Student: The target is bacterial small ribosomal subunit protein bS6: MRNYELAYILDPELDEQSLAALEERIKGWIESTGGKIKTIDNWGKRRLAYPIKKRNDGYYYFVQIEIPPQAGVMIERDLRLSEQVLRFLISLQESV

The starting antibody Fv is: VH: EVTLKESGPALVKPTQTLTLTCTFSGFSLSTKDSHFGWIRQPPGKALEWLANIFEKDKKRYNPSLKNRLTISKDTSKNQVVLTMTNMDPVDTATYYCAREDNDYPGVWGQGTMVTVSS VL: DIQMTQSPSSLSASVGDRVTITCLASEDFLVNVAWYQQKPGKAPKLLIYAAHYLQSGVPSRFSGSGSGTDYTLTISSLQPEDFATYYCQQDFIGLWTFGGGTKVEIK

Co-folded model of the target and the binder:
Amino acid sequence: MRNYELAYILDPELDEQSLAALEERIKGWIESTGGKIKTIDNWGKRRLAYPIKKRNDGYYYFVQIEIPPQAGVMIERDLRLSEQVLRFLISLQESV
Amino acid sequence: EVTLKESGPALVKPTQTLTLTCTFSGFSLSTKDSHFGWIRQPPGKALEWLANIFEKDKKRYNPSLKNRLTISKDTSKNQVVLTMTNMDPVDTATYYCAREDNDYPGVWGQGTMVTVSS
Amino acid sequence: DIQMTQSPSSLSASVGDRVTITCLASEDFLVNVAWYQQKPGKAPKLLIYAAHYLQSGVPSRFSGSGSGTDYTLTISSLQPEDFATYYCQQDFIGLWTFGGGTKVEIK
């Protein structure tokens, strides 16, 4: 188990119900690997520096996760297949 | 015209905590969507990003240093403050503050040199 | 980890030459890239943002291009005042990464 940050940007055209459903699906993808969600930092809707999938805004999330080896590849695959996920990044969080 | 000026100690001993202040001239910090960051440059070396602060007090830190860094705004003093704990000689660098312009640091202070030695 | 690999690390060129500096991102995140000029003893100056757009007050001989993982800064006709170190910088979801720099020397 290692600590990572999962950052993602979601489609701003989602209504509240669809957004909540997608948020729950993403949590499910993380937990299905045996991973744990430590914190979720929701930045809300922010303007993009450039358009992504013809969107000028997105919902920004920064999530601290603890996941087993190789879980990152599986989580990335699930995020990549979702059209409503505009961008994502999983970054290793170095501990001192 | 907006200008930025870094201030803080020029010399810090190992293990001490560094506090740097970026003071803005010309305008108030309370503009919507104003974002600020700290970048350092060891002598003769490349630029290294440290931390950003965004609207609604949202913050981002360089992952390799985040256990040591705290960034904050002091709106009443028109300042952005960086704190870095447990200083080491490898942290010797020029420290810059910058304001985002189109999501990039477009306006930079002149920098302040911080030397870490006993 | 996201890395920006900048090349060359240094180059020598004559006034009037076309100069090209390359920056490679370690991953294709459809990232936004900026370019900076830094002269000795001075703070960096933003030249290009969003890979292609010229910052206000920057001469038109500077241009940026690229997409995906490959980005390029071009100086179409090098001038004596362009002697400096150049940095690329990537912004990915609030994570800034700088390239290692390219020192341009006029010969």

Tutor: Every structure and outcome here is a model's prediction, with no binding measurements behind it.

Student: Numbering each chain sequentially, what does heavy-chain p.Asp103Asn + light-chain p.Leu30Lys do?

Tutor: The ranking is about the same, so the start remains the working design. Asn103 rests against target Ala49 as the aspartate does. Lys30 only grazes target Arg87, without leucine's backbone hydrogen bonds to that residue and target Tyr50. Light-chain Val31 also loses its backbone bond to Tyr50. The contacts do not explain why these losses cost so little.

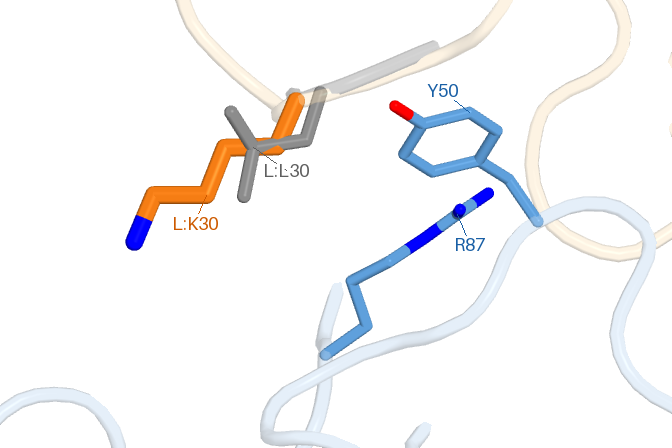
Light-chain p.Leu30Lys beside target Tyr50 and Arg87, with the old side chain gray, the new one orange and target residues blue. Here and below, any dashes link polar atoms that lie close in one sampled model; some don't hold up in repeat predictions, and the text doesn't count them.

Student: What about light-chain p.Phe29Lys + p.Ile93Leu?

Tutor: It ranks about level and is not kept. Position 29 trades a backbone hydrogen bond to target Arg87 for a salt bridge with target Glu76, perhaps offset by repulsion from nearby Arg80. Leu93 stays on the target's hydrophobic patch of Ala7, Ile9, Tyr60 and Phe88, exchanging Phe62 for Leu89.

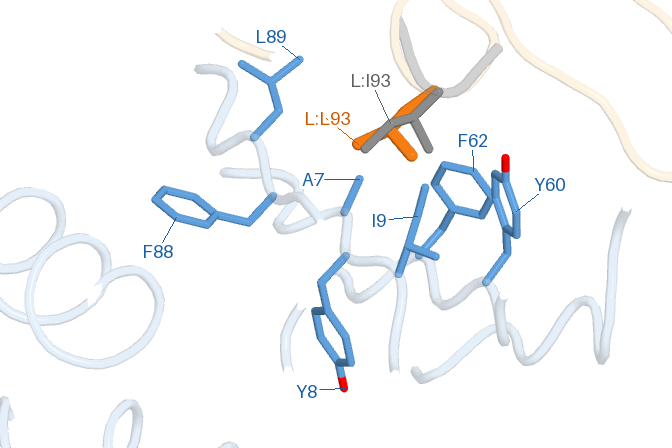
Light-chain p.Ile93Leu among target Ala7, Ile9, Tyr60, Phe62, Phe88 and Leu89.

Student: And heavy-chain p.Arg60Asn + light-chain p.Phe29Tyr?

Tutor: By the model, this variant is less likely to bind, and it is dropped. Arg60 normally pairs with target Glu5 and lies against target Trp43 and Phe62, while Phe29 makes its backbone bond. A short, neutral asparagine probably cannot replace arginine's charge and reach, but the variant has no reliable placement, and neither substitution is isolated.

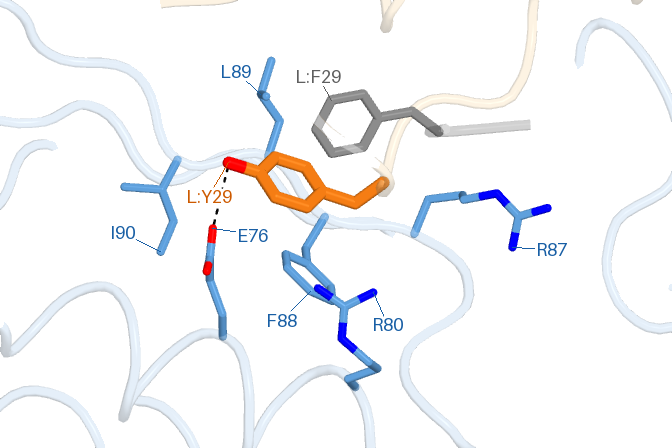
Light-chain p.Phe29Tyr near target Glu76, Arg80 and Arg87.

Student: How does heavy-chain p.His35Asp + p.Glu55Pro + light-chain p.Ile93Leu fare?

Tutor: It roughly ties, leaving the working design unchanged. Pro55 gives up glutamate's salt bridge with target Arg46, but Asp35 forms one where histidine only brushes that arginine, and heavy-chain Phe54 now leans on it too. One acid may be standing in for another. Leu93 keeps most of the hydrophobic patch.

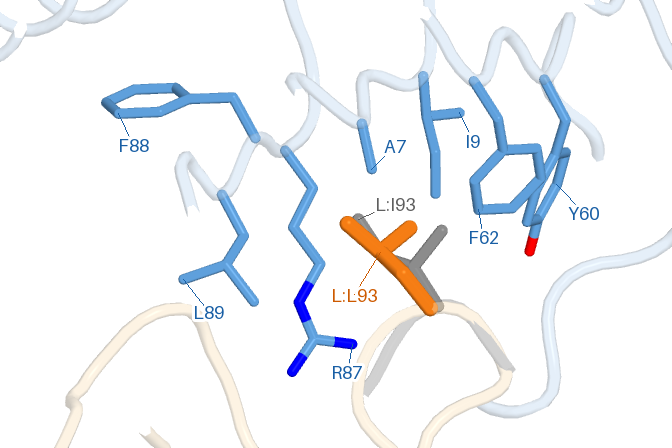
Light-chain p.Ile93Leu with target Ala7, Ile9, Tyr60, Phe62 and Phe88.

Student: What happens with heavy-chain p.Glu55Ser + light-chain p.Ile93Tyr?

Tutor: That pair ranks lower and is discarded. The model cannot settle on a bound arrangement, so the reasons are inferred: serine removes the charge facing target Arg46 with no replacement, and tyrosine may be too bulky or polar for the patch that isoleucine fits.

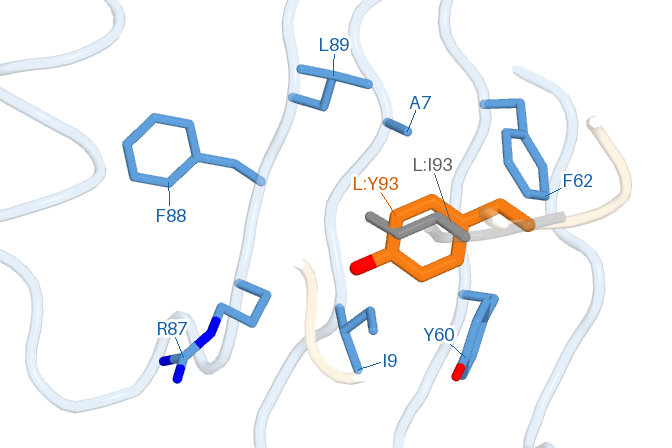
Light-chain p.Ile93Tyr beside target Ala7, Ile9, Tyr60 and Phe62.

Student: And heavy-chain p.Lys58Ala + p.Arg60Phe + light-chain p.Ile93Phe?

Tutor: Binding becomes far less likely, by the model, and none is kept. Again the new contacts are uncertain. Lys58 and Arg60 form salt bridges with target Asp41 and Glu5, respectively, which alanine and phenylalanine cannot do. A ring at light-chain 93 may add crowding.

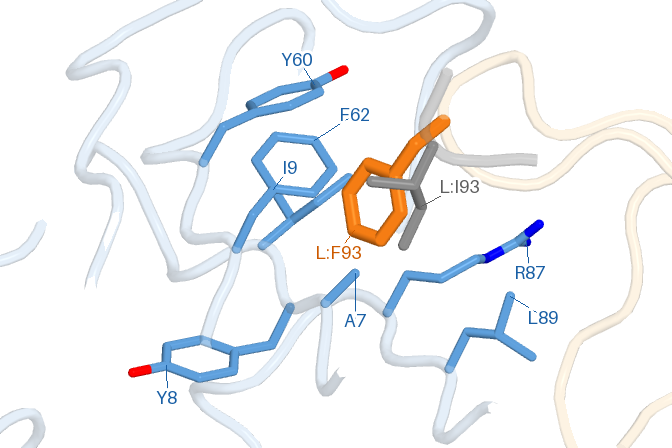
Light-chain p.Ile93Phe near target Ala7, Ile9, Tyr60 and Phe62.

Student: What of heavy-chain p.Asp103Asn + light-chain p.Phe29Arg?

Tutor: The ranking hardly moves, and the working design stands. Asn103 again keeps target Ala49. Arg29 retains the backbone bond to target Arg87, adding a salt bridge to target Glu76 and a hydrogen bond to the backbone of target Phe88. Such polar contacts may only repay the cost of shedding water.

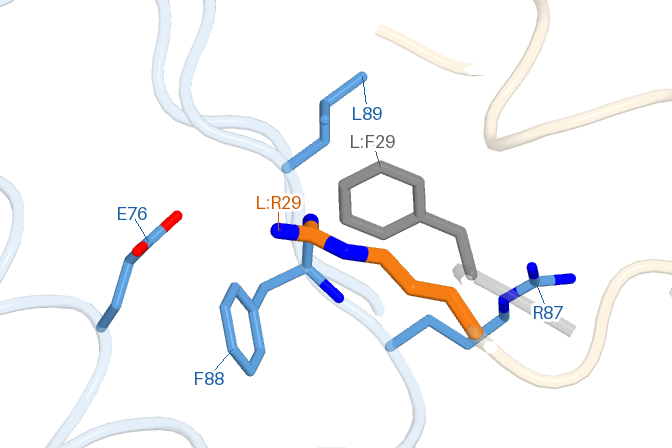
Light-chain p.Phe29Arg with target Glu76, Arg87 and Phe88.

Student: How about light-chain p.Leu30Asp + p.Tyr53Asn?

Tutor: This step ranks higher, and both substitutions enter the working design. Asp30 keeps the backbone bond to target Tyr50 and now lies against target Arg87 instead of making a backbone bond to it. An acid plausibly suits that positive neighbour. Position 53 has no lasting target contact before or after, though its contribution cannot be excluded.

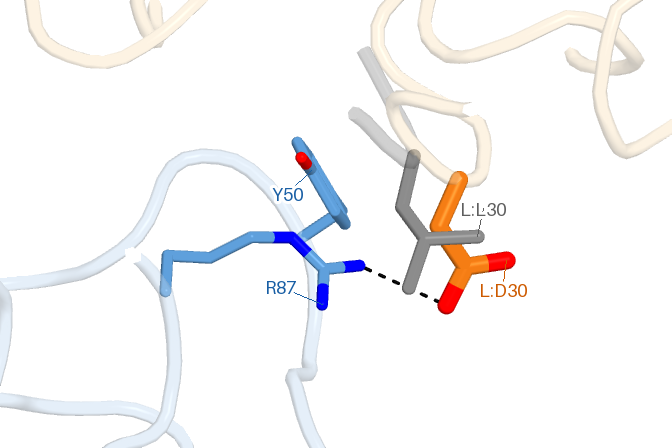
Light-chain p.Leu30Asp beside target Tyr50 and Arg87.

Student: What does heavy-chain p.Asp103Leu + light-chain p.Phe29Tyr do?

Tutor: It is about as likely to bind, by the model, and is set aside. Leu103 still touches target Ala49 but lacks the hydrogen bond that Asp103 now makes to its backbone. Either ring at light-chain 29 only skims the target. Tyrosine's tolerance here suggests that losing heavy-chain Arg60 drives the earlier decline involving Tyr29.

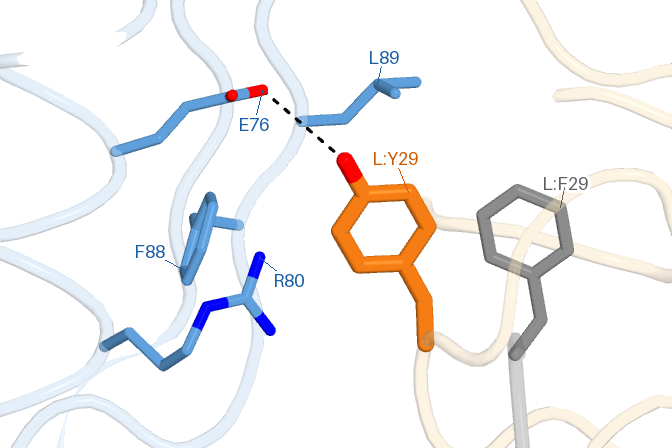
Light-chain p.Phe29Tyr near target Glu76, Arg80, Phe88 and Leu89.

Student: And heavy-chain p.Leu29Glu + light-chain p.Val31Tyr?

Tutor: The model rates this more likely to bind, so both carry forward. Tyr31 settles against target Tyr50, which valine scarcely reaches, while heavy-chain 29 makes no persistent contact either way. Heavy-chain Asp103 swaps its bond to the target Ala49 backbone for a salt bridge with target Arg47, and light-chain Asp30 and Asn32 lose their Tyr50 contacts. Ring against ring is a plausible source of the gain, but is not isolated.

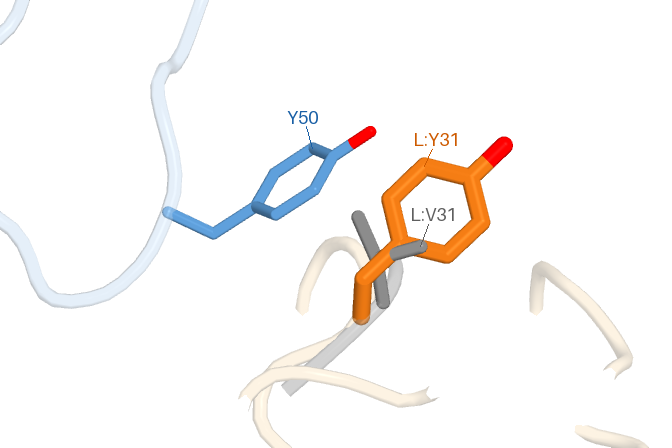
Light-chain p.Val31Tyr with target Tyr50.

Student: What comes of heavy-chain p.Phe54Glu + light-chain p.Ile93Leu?

Tutor: It ranks far lower and is rejected. Glu54 still meets target Trp43 and even gains a salt bridge with target Arg46, while Leu93 leaves target Tyr60 and Phe62 for Leu89. Since leucine is tolerated in earlier steps, the likelier cause is losing an aromatic face against tryptophan.

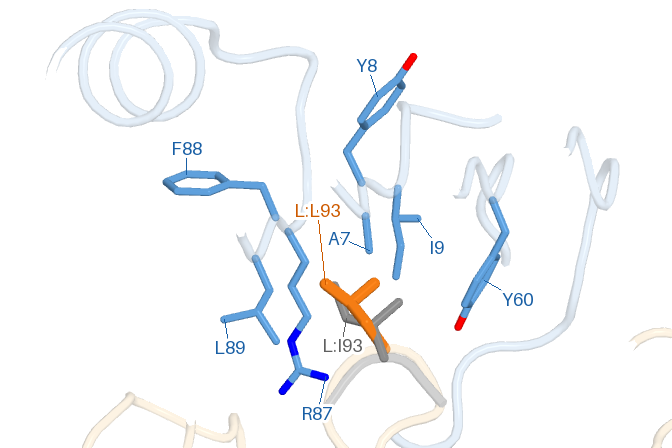
Light-chain p.Ile93Leu among target Ala7, Ile9, Tyr60, Phe88 and Leu89.

Student: And light-chain p.Ile93Leu + p.Trp96Phe?

Tutor: There is no real change in rank, so neither stays. Leu93 again loses target Tyr60 and Phe62, neither ring at 96 steadily engages the target, and heavy-chain Asp103 lets go of target Arg47 and Ala49. These contacts seem dispensable here, which strengthens the suspicion of heavy-chain Glu54 in the previous step.

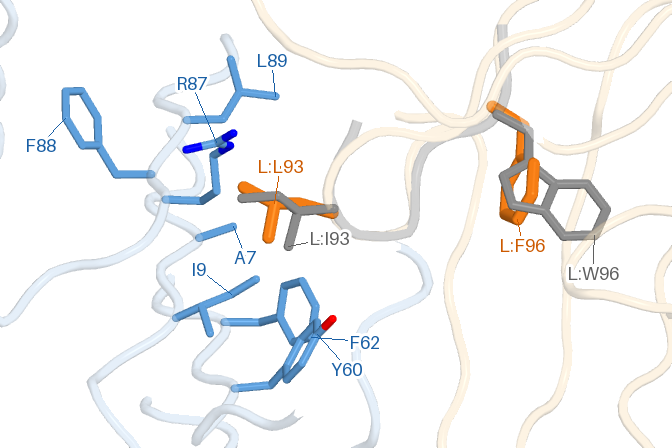
Light-chain p.Ile93Leu + p.Trp96Phe with target Ala7, Ile9, Tyr60 and Phe62.

Student: How does heavy-chain p.Glu55Pro + light-chain p.Tyr31Pro + p.Ile93Leu do?

Tutor: Much lower in rank, it is not adopted. Pro55 loses the salt bridge to target Arg46, this time without heavy-chain Asp35 to compensate. Pro31 still touches target Tyr50, but is smaller and constrains the loop. Leu93 loses target Arg87 and Phe88, and heavy-chain Asp103 shifts from target Arg47 back to the Ala49 backbone. Any of these could contribute.

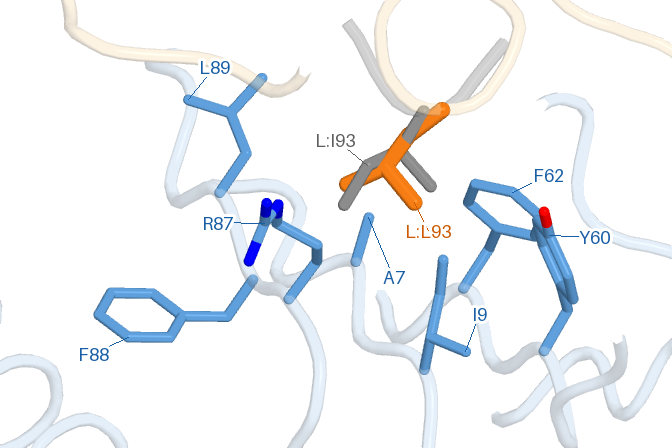
Light-chain p.Ile93Leu beside target Tyr60, Phe62, Arg87 and Phe88.

Student: What about heavy-chain p.Phe54Tyr + p.Lys58Arg + light-chain p.Gly94Leu?

Tutor: Together they rank higher, and all three join the working design. Tyr54 keeps a ring on target Trp43. Arg58 also stays against that tryptophan, trading lysine's salt bridge with target Asp41 for a hydrogen bond to the Trp43 backbone. Where glycine has no stable contact, Leu94 reaches target Trp43, Tyr60 and Phe62. Covering those aromatics probably helps, though the credit cannot be divided.

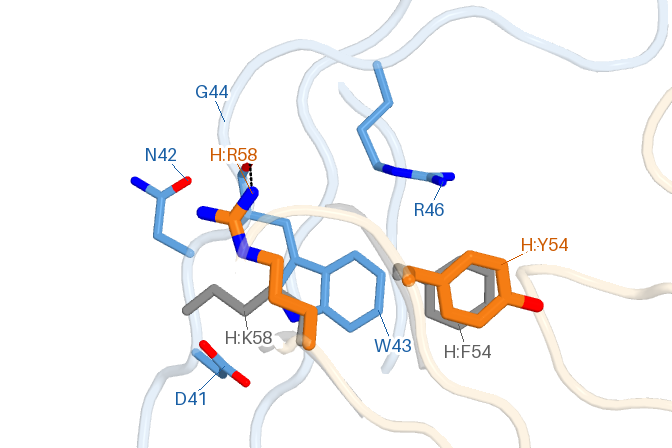
Heavy-chain p.Lys58Arg + p.Phe54Tyr near target Asp41, Trp43 and Arg46.

Student: And heavy-chain p.Arg58Lys + light-chain p.Tyr31Phe + p.Ile93Leu?

Tutor: The result is about even, so the working design holds. Lys58 regains target Asp41 in place of the backbone bond, suggesting that either basic residue serves. Phe31 still rests on target Tyr50, so the hydroxyl seems optional. Leu93 slides from target Tyr60 and Phe62 toward Tyr8 and Leu89, and light-chain Phe29 loses its backbone bond to target Arg87.

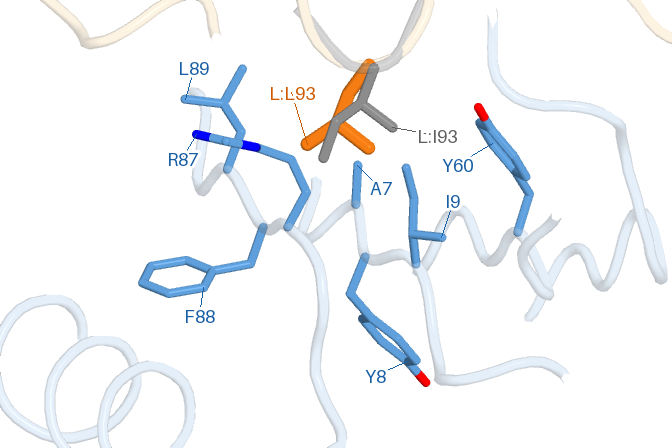
Light-chain p.Ile93Leu with target Ala7, Tyr8, Ile9, Tyr60 and Leu89.

Student: Which design is best overall?

Tutor: The one carrying heavy-chain p.Leu29Glu + p.Phe54Tyr + p.Lys58Arg and light-chain p.Leu30Asp + p.Val31Tyr + p.Tyr53Asn + p.Gly94Leu. It ranks far higher than the start, and its interface is predicted with confidence.

Its sequence is: VH: EVTLKESGPALVKPTQTLTLTCTFSGFSESTKDSHFGWIRQPPGKALEWLANIYEKDRKRYNPSLKNRLTISKDTSKNQVVLTMTNMDPVDTATYYCAREDNDYPGVWGQGTMVTVSS VL: DIQMTQSPSSLSASVGDRVTITCLASEDFDYNVAWYQQKPGKAPKLLIYAAHNLQSGVPSRFSGSGSGTDYTLTISSLQPEDFATYYCQQDFILLWTFGGGTKVEIK

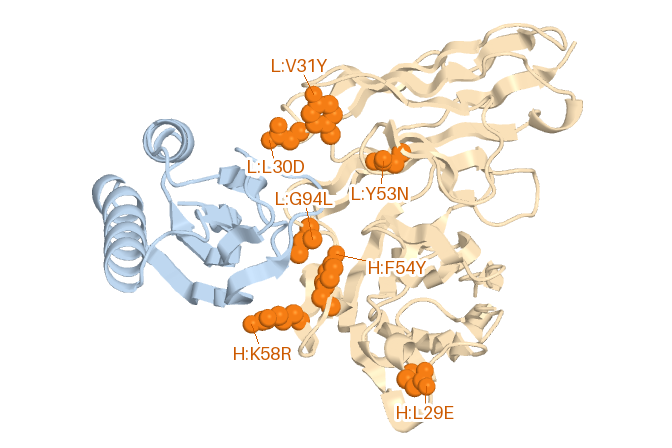
The whole final complex, with the target pale blue, the binder pale orange and side chains that differ from the start as orange spheres.

Student: So what does this target want from a binder?

Tutor: The predictions favor hydrophobic cover over its strands: light-chain Phe92 against target Arg87 and Leu89, isoleucine or leucine at light-chain 93 over target Ala7 and Ile9, and light-chain Leu94 across target Trp43, Tyr60 and Phe62. They also favor aromatic rings at heavy-chain 54 and light-chain 31, facing target Trp43 and Tyr50, respectively.

Around that core, they favor complementary charges: heavy-chain Arg60 for target Glu5, an acid such as heavy-chain Glu55 for target Arg46, and light-chain Asp30, which pairs with target Arg87 in the final design. Heavy-chain 58 takes lysine or arginine, while light-chain 29 and heavy-chain 103 appear permissive.

Since every step combines substitutions, the warnings are inferences: avoid aromatics at light-chain 93, replacing the heavy-chain 54 ring with an acid, stripping the charges from heavy-chain 58 and 60, leaving target Arg46 without an acidic partner, and possibly proline at light-chain 31.